The target is the esterase ydiI from Capnocytophaga canimorsus: MITNKTEILKKLNDTSKGNFMAYLGIEYVDVGTDYLTAKMRVTQNLTQIDGILHGGATISLAETVGSAAAFFLFRTENQKVRGVELSANHLKSVKVGETIFAKASCVHRGKTIQLWQIKVTDEHQNLISLCKLSTVTIS

The starting design is a 63-residue minibinder: MEAILRIRAVRENGRVRVRVASEGPSLPELRLTREDRDLIELAKRLAIAQPDGEPWVVRIPVR

Backbone model:
């Protein structure tokens, strides 16, 4: 029996072909009415000079999942949604071969401005980074 | 046994309207859990984000 989230997630991940999300290896793994979770395996190409995950790669994952949540879950009619500001606190280093998970949850939903908290965790649910993304809805 | 709901949104006269087609019992005939209602709402939101697109499929067990 195919689960409903499996089909939905497959269709969402089809939007990640031939683009930056595919380049980074970002895969959506859970979704609800007000949250979206993605994962990213840390490959050698995502490391910085000390050989650990680049904070910018983490930020790219966070912006992707937060922007996708705003676009897919909160957009009405033919509105456009754009990221405005992202902040990040990087709390734990991550090594090649590990997988990180980013969950975007809405903390404020206005008509024009939405605010997303993105918690980035490892496979053991340890907090890797805490991010915040503001998005704007443009008519 | 499952009801298969195909949920899509269409643009009509500048408005986006949600349409639900079912195979098996229709939506009013189903006993829905909270999880079922959340999945249906999720599919409606996904459809509204991409009007005139392919339907989003939700499978609801008949109880």
């Amino acid at each position: 029996m195919i689960t409903n989230k499996t089909e939905i997630l497959k269709k969402l991940n089809d939007t990640s072909k031939g683009n930056f999300m595919a380049y980074l290896g970002i895969e959506y793994v859970d979704v609800g009415t007000d949250y979206l979770t993605a994962k990213m395996r840390v490959t050698q190409n995502l490391t910085q000079i000390d050989g650990i995950l680049h904070g910018g790669a983490t930020i790219s994952l966070a912006e992707t999942v937060g922007s996708a949540a705003a676009f897919f879950l909160f957009r009405t009619e033919n509105q456009k949604v754009r990221g405005v500001e992202l902040s990040a606190n990087h709390l734990k280093s991550v090594k090649v071969g590990e997988t990180i998970f980013a969950k975007a949850s809405c903390v404020h939903r206005g008509k024009t401005i939405q605010l997303w908290q993105i918690k980035v965790t490892d496979e053991h649910q340890n907090l890797i980074s805490l991010c915040k993304l503001s998005t704007v809805t443009i008519s | 046994m499952e009801a298969i709901l195909r949920i899509r949104a269409v643009r009509e006269n500048g408005r986006v309207r949600v349409r639900v087609a079912s195979e098996g019992p229709s939506l009013p005939e189903l006993r829905l859990t909270r999880e079922d209602r959340d999945l249906i709402e999720l599919a409606k939101r996904l459809a509204i984000a991409q009007p005139d697109g392919e339907p989003w499929v939700v499978r609801i067990p008949v109880r």

The site combines a largely nonpolar patch of the target (I8, L12, V31, F71, F72, L73) with a polar rim that includes E7, K11, T33, R75 and E77. The binder's first helix lies across it, presenting L39, L42, R45, L46 and A49. On the binder's third strand, W56 rests against target I8, K11 and L12, and R59 forms a salt bridge with target E7. All structures and binding effects here are model predictions, and experiments might show otherwise. Each substitution is made in the binder, and each mutant is compared with the parent sequence, the best design up to that point.

With Q to D at position 50, the binder is predicted to bind about as tightly as before. This loop glutamine only grazes target F71, F72 and R75, and the shorter aspartate makes no lasting contact, so there seems to be little to lose. The parent sequence stays.

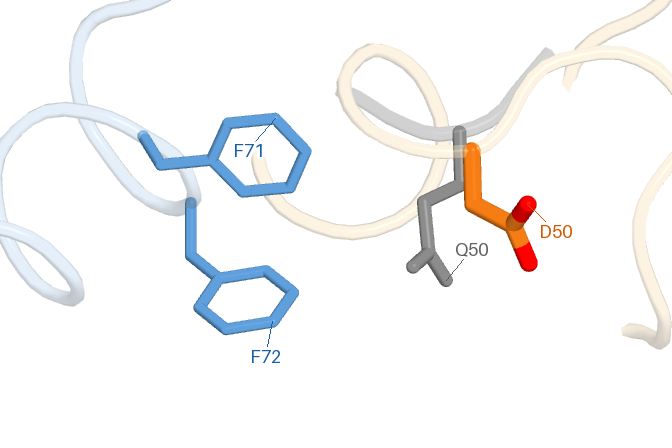
Q to D at position 50 near target F71 and F72, with the old side chain in gray, the new one in orange and target residues in blue. Dashes in these pictures mark polar contacts in a single prediction; only those that persist from model to model count as bonds in the text.

The next mutant has D to N at position 38 and L to Y at position 46, and its predicted affinity falls sharply. In the parent sequence, D38 brushes target T33, while L46 sits against target I8 and F72. The mutant cannot be placed reliably on the target. A larger, hydroxyl-bearing ring may crowd that nonpolar spot, though the lost charge at position 38 could also matter.

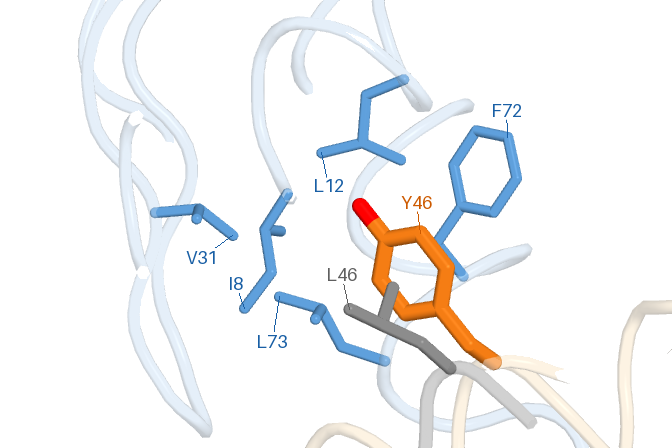
L to Y at position 46, laid onto the earlier design's pose, with target I8, L12, V31, F72 and L73.

Following D to N at position 38 and L to K at position 39, the binder is expected to bind much more weakly, again without a trustworthy pose. L39 lies against target N4 and K5, so a lysine there could meet a like charge. Because this mutant and the previous one share N38, neither isolates a cause, and both are dropped.

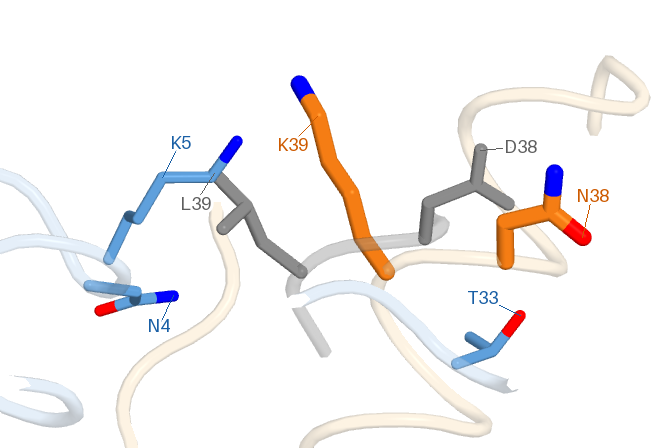
L to K at position 39 and D to N at position 38, with target N4, K5 and T33.

V to T at position 16 gives a binder that is likely tighter than the parent sequence. This second-strand valine rests on target E77, which threonine touches more lightly. Elsewhere, binder Q50 gains contact with target F71 and binder P51 with E77, while binder R45 shifts its packing from L73 to T33. Threonine keeps valine's branched shape and adds a hydroxyl, plausibly a better neighbour for a carboxylate. This mutant becomes the parent sequence.

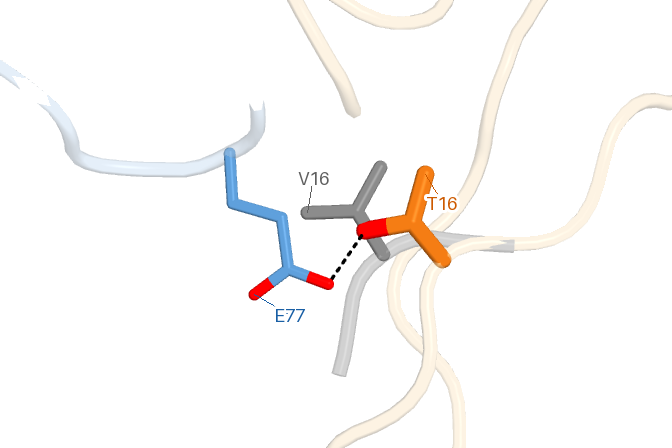
V to T at position 16 beside target E77.

With L to I at position 42 and R to F at position 45, the binder appears in the model to bind far less tightly. L42 covers target I8, V31, G32 and T33, and R45 hydrogen-bonds to the T33 backbone despite the nearby positive charge of target R109. No dependable pose emerges for the mutant. Phenylalanine cannot supply that side-chain bond, which may be the costlier change. The pair is discarded.

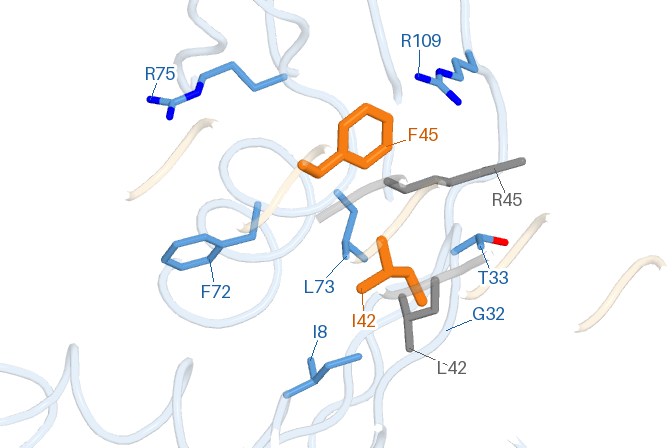
L to I at position 42 and R to F at position 45, with target I8, G32, T33, F72, L73, R75 and R109.

For R to K at position 15 and L to I at position 46, computed affinity drops steeply, and the parent sequence stands. Binder position 15 has no sustained target contact in either form. At position 46, isoleucine gives up target I8 and F72 and meets L73 instead. Its branch close to the backbone may keep it from reaching where leucine does, although this change is not tested alone.

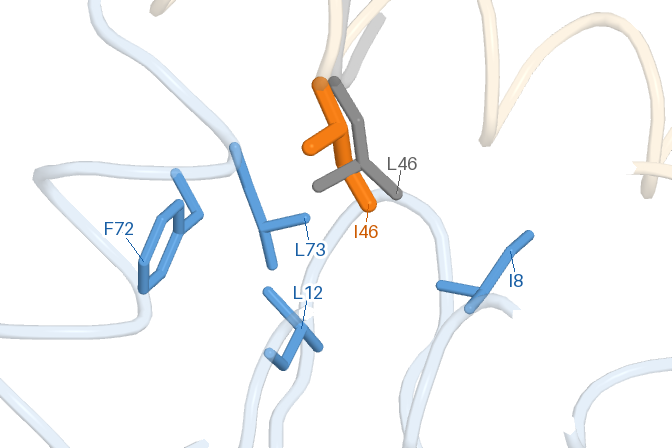
L to I at position 46, with target I8, L12, F72 and L73.

After A to F at position 43 and E to L at position 54, predicted binding is much weaker, and the mutant is set aside. Helix residue A43 just reaches target I8, and loop residue E54 makes a backbone hydrogen bond with target K11. The mutant's placement is uncertain. The phenyl ring may lack room, or the loop may suffer from losing an acid near a lysine.

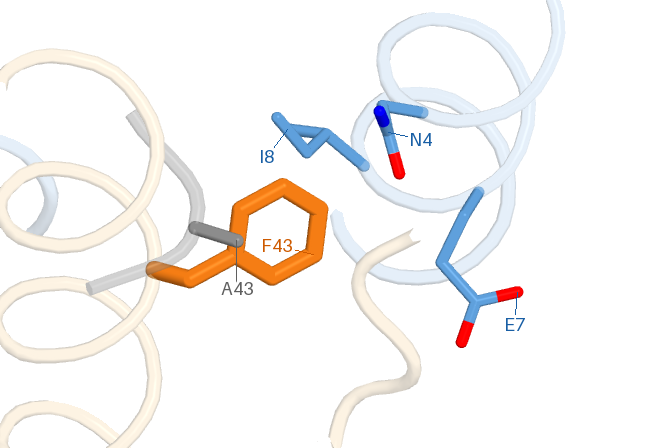
A to F at position 43, with target N4, E7 and I8.

L to I at position 42 together with Q to V at position 50 is expected to tighten binding. I42 keeps target V31, G32 and T33 but leaves I8, which binder L39 picks up and binder L46 also loses. V50 trades target F71 for T15 while retaining F72, a reasonable setting for a small nonpolar side chain. Binder R45 gains a hydrogen bond to the target L73 backbone. The credit cannot be divided, but I42 is evidently tolerated, which casts more suspicion on F45 in the earlier pairing. Both substitutions enter the parent sequence.

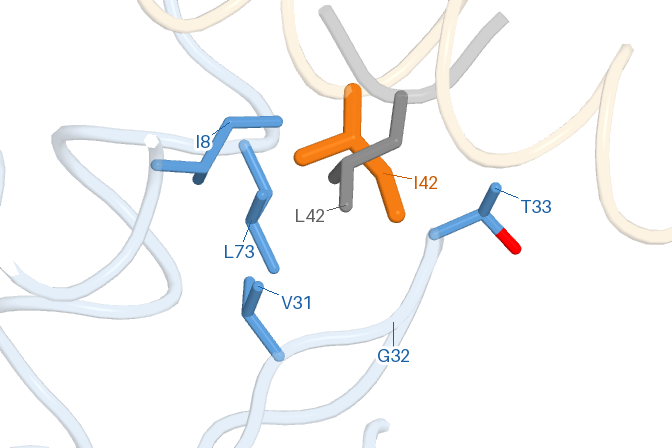
L to I at position 42, with target I8, V31, G32, T33 and L73.

With T to L at position 16 and P to F at position 55, the binder is modelled as binding less tightly. L16 still contacts target E77 and adds a backbone hydrogen bond, while F55, like the loop proline, only skims target K11. However, binder I48 loses E77 and binder V50 loses target T15. An added bond does not guarantee a better interface, and neither substitution is kept.

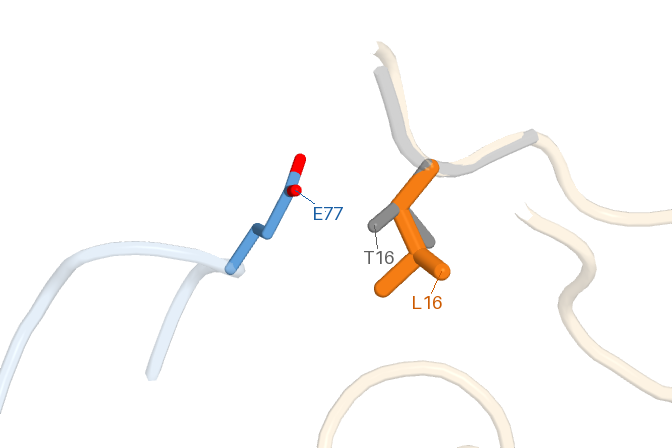
T to L at position 16 beside target E77.

The mutant with E to L at position 54 and V to H at position 58 has lower predicted affinity and is rejected. Whereas V58 only grazes target I8, histidine reaches target N4 and hydrogen-bonds to it. But position 54 loses its backbone bond with target K11, and the binder's third strand loosens, with W56 losing its packing against target L12, and V57 and R59 theirs against E7. These losses may outweigh the new contacts.

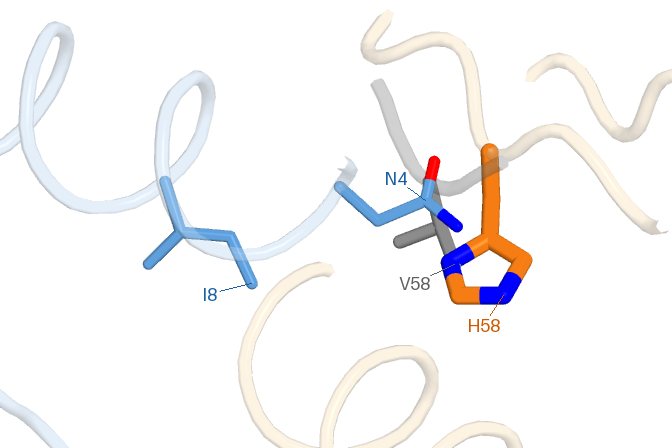
V to H at position 58, with target N4 and I8.

Following E to Q at position 35 and P to Y at position 55, the binder is computed to bind far more weakly, so the parent sequence remains. Position 35 stays clear of the target, position 55 still only skims target K11, and binder E54 swaps its backbone bond with K11 for a salt bridge. These contacts do not explain so large a drop. Proline restricts backbone motion, so its removal might unsettle the loop.

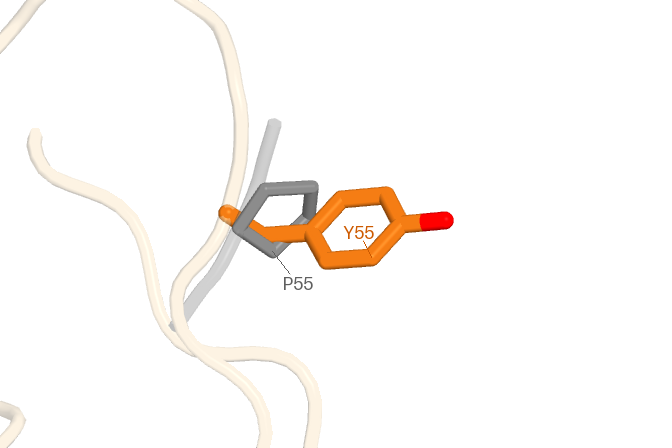
P to Y at position 55, with no target residue close enough to be drawn.

A to Y at position 49 leaves the binder likely much looser than the parent sequence. The helix alanine nestles against target F71 and F72 and makes a backbone hydrogen bond with target R75. Tyrosine touches all three but loses the bond, and neighbouring V50 loses target T15. The ring probably holds this end of the helix away from the target. Alanine is retained.

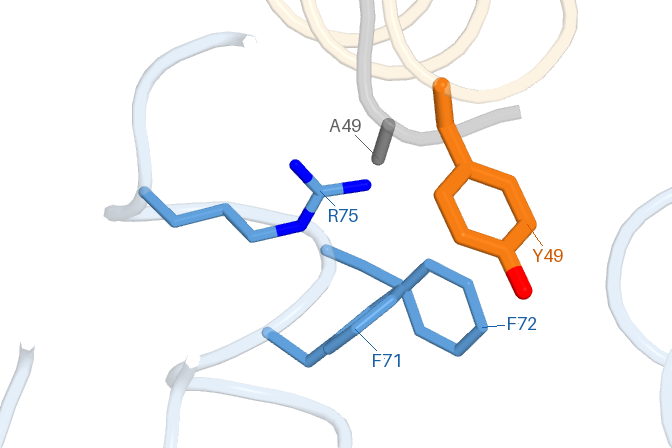
A to Y at position 49, with target F71, F72 and R75.

With R to K at position 11, the binder appears to bind about as tightly in the prediction. The first-strand arginine lightly touches target E77 and N78, and the lysine lightly touches E77 alone. Preserving the charge at such a peripheral position seems to change little, and the parent sequence stays.

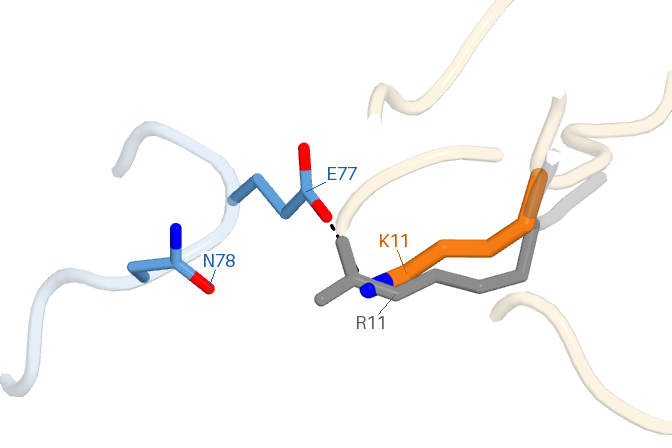
R to K at binder position 11, with target E77 and N78.

For A to W at position 49, modelled affinity decreases greatly, and the mutant is dropped. Like tyrosine, tryptophan contacts target F71, F72 and R75 at the expense of the backbone bond, and binder V50 now loses both target T15 and F72. Two single substitutions thus suggest that this spot lacks room for a large ring, despite its aromatic surroundings.

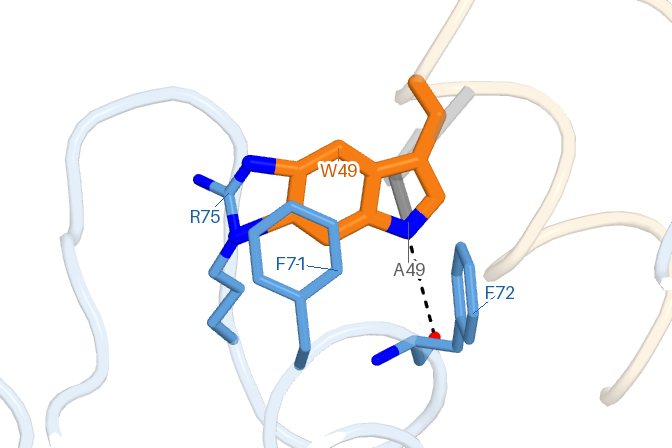
A to W at position 49, with target F71, F72 and R75.

After I to L at position 42 and P to E at position 55, the binder is expected to bind much more weakly. E55 gains a backbone hydrogen bond with target K11, but the helix loses packing along its length: position 42 with target T33, L39 with I8, R45 with L73 and A49 with F71. Leucine served in earlier parent sequences, so the missing proline may share the blame. Neither change is carried forward.

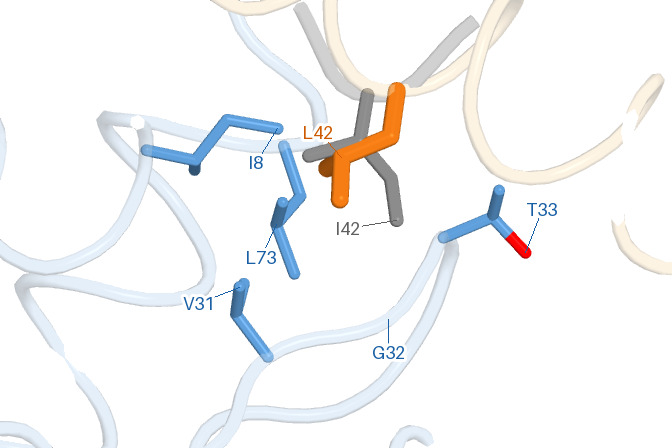
I to L at position 42, with target I8, V31, G32, T33 and L73.

I to M at position 42 with A to E at position 49 is predicted to be far looser than the parent sequence, which is kept. The mutant has no reliable pose. Methionine puts a flexible chain where isoleucine covers target V31, G32 and T33, and glutamate brings bulk and charge toward target F71 and F72. The latter fits the idea of a cramped position 49, without proving it.

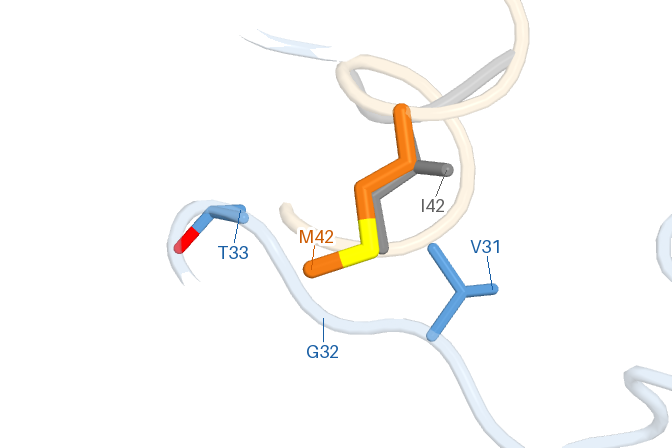
I to M at position 42, laid onto the earlier design's pose, with target V31, G32 and T33.

With D to E at position 36 and I to V at position 48, the binder is predicted to bind more tightly. Both lie in the helix. The longer glutamate just reaches target T3, where aspartate had no lasting contact, and the smaller valine keeps isoleucine's contact with target E77. Such modest differences do not clearly account for the gain, though glutamate generally suits a helix better than aspartate. This mutant becomes the parent sequence.

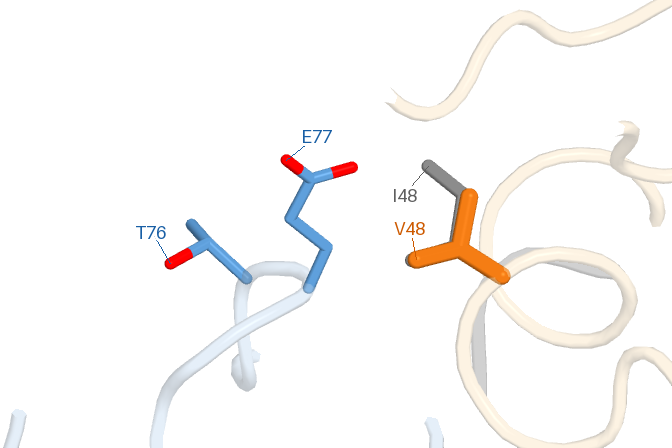
I to V at position 48, with target T76 and E77.

The mutant with L to E at position 46 and P to S at position 55 shows a large fall in computed affinity and is discarded. It cannot be positioned with confidence. L46 rests on target F72, where burying a carboxylate should be costly, and serine removes the proline's constraint near target K11. Either could be responsible.

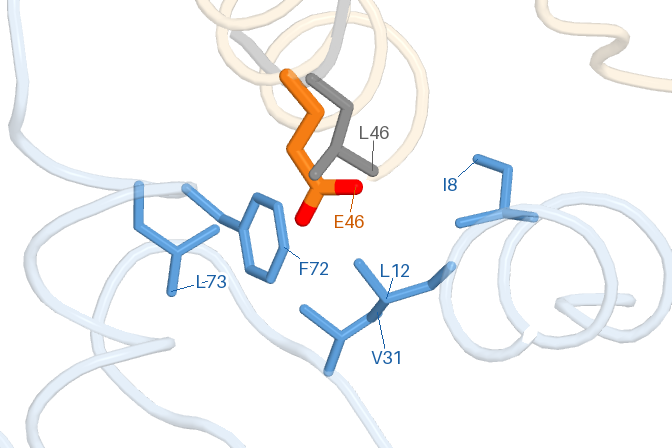
L to E at position 46, laid onto the earlier design's pose, with target I8, L12, V31, F72 and L73.

Following D to T at position 38, the binder is expected to bind more weakly. Aspartate now sits against target T33, whereas threonine makes only glancing contact, and binder V48 loses target E77. Aspartate's shape or charge may help seat the helix, so D38 stays.

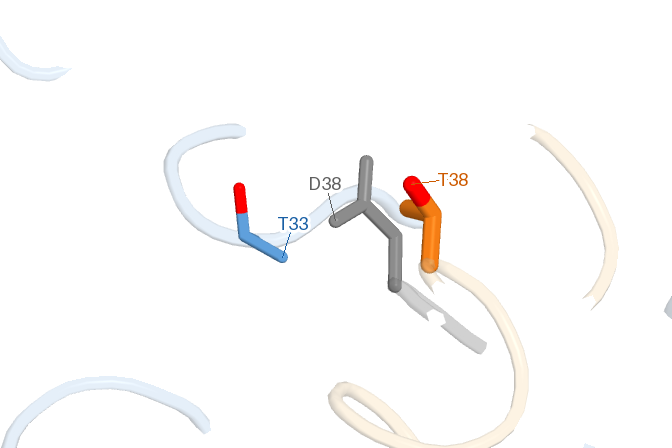
D to T at position 38 beside target T33.

The best design overall carries V to T at position 16, D to E at 36, L to I at 42, I to V at 48 and Q to V at 50. It is predicted to bind far better than the starting design, with a confidently modelled interface in which T16 now hydrogen-bonds to target E77.

Its sequence is: MEAILRIRAVRENGRTRVRVASEGPSLPELRLTREERDLIEIAKRLAVAVPDGEPWVVRIPVR

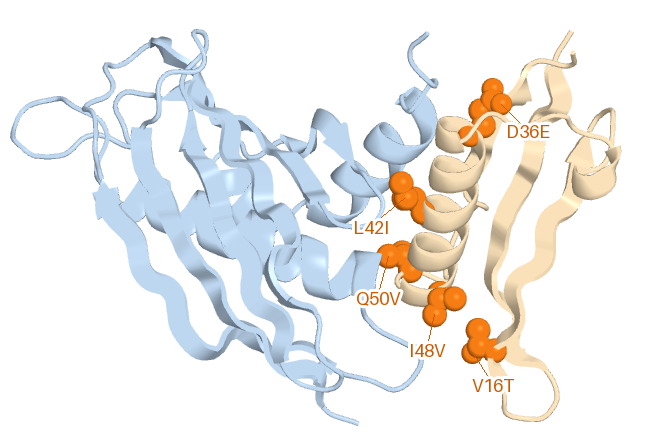
The final complex, with the target in pale blue, the binder in pale orange and the side chains that differ from the start as orange spheres.

Against this target, the predictions favor a closely fitting helix with aliphatic side chains: L39 at target T3, K5 and I8, I42 over V31 to T33, and L46 on F72. Binder A49 should stay small, preserving its backbone bond with target R75, and V50 beside it covers target T15 and F72. At the rim, the favored binder residues are T16 and V48 at target E77, D38 at T33, R45 bonding to the T33 and L73 backbones, and E54 at K11. Binder W56, V57 and R59, never varied, hold the target stretch from E7 to L12.

The clearest thing to avoid is a large ring at position 49, and threonine at 38 is also disfavored. Charges at positions 39, 46 or 49, rings at 43, 45 or 46, and replacements of L46 or P55 in general all accompany weaker predicted binding, but only in paired substitutions, so those warnings are less certain.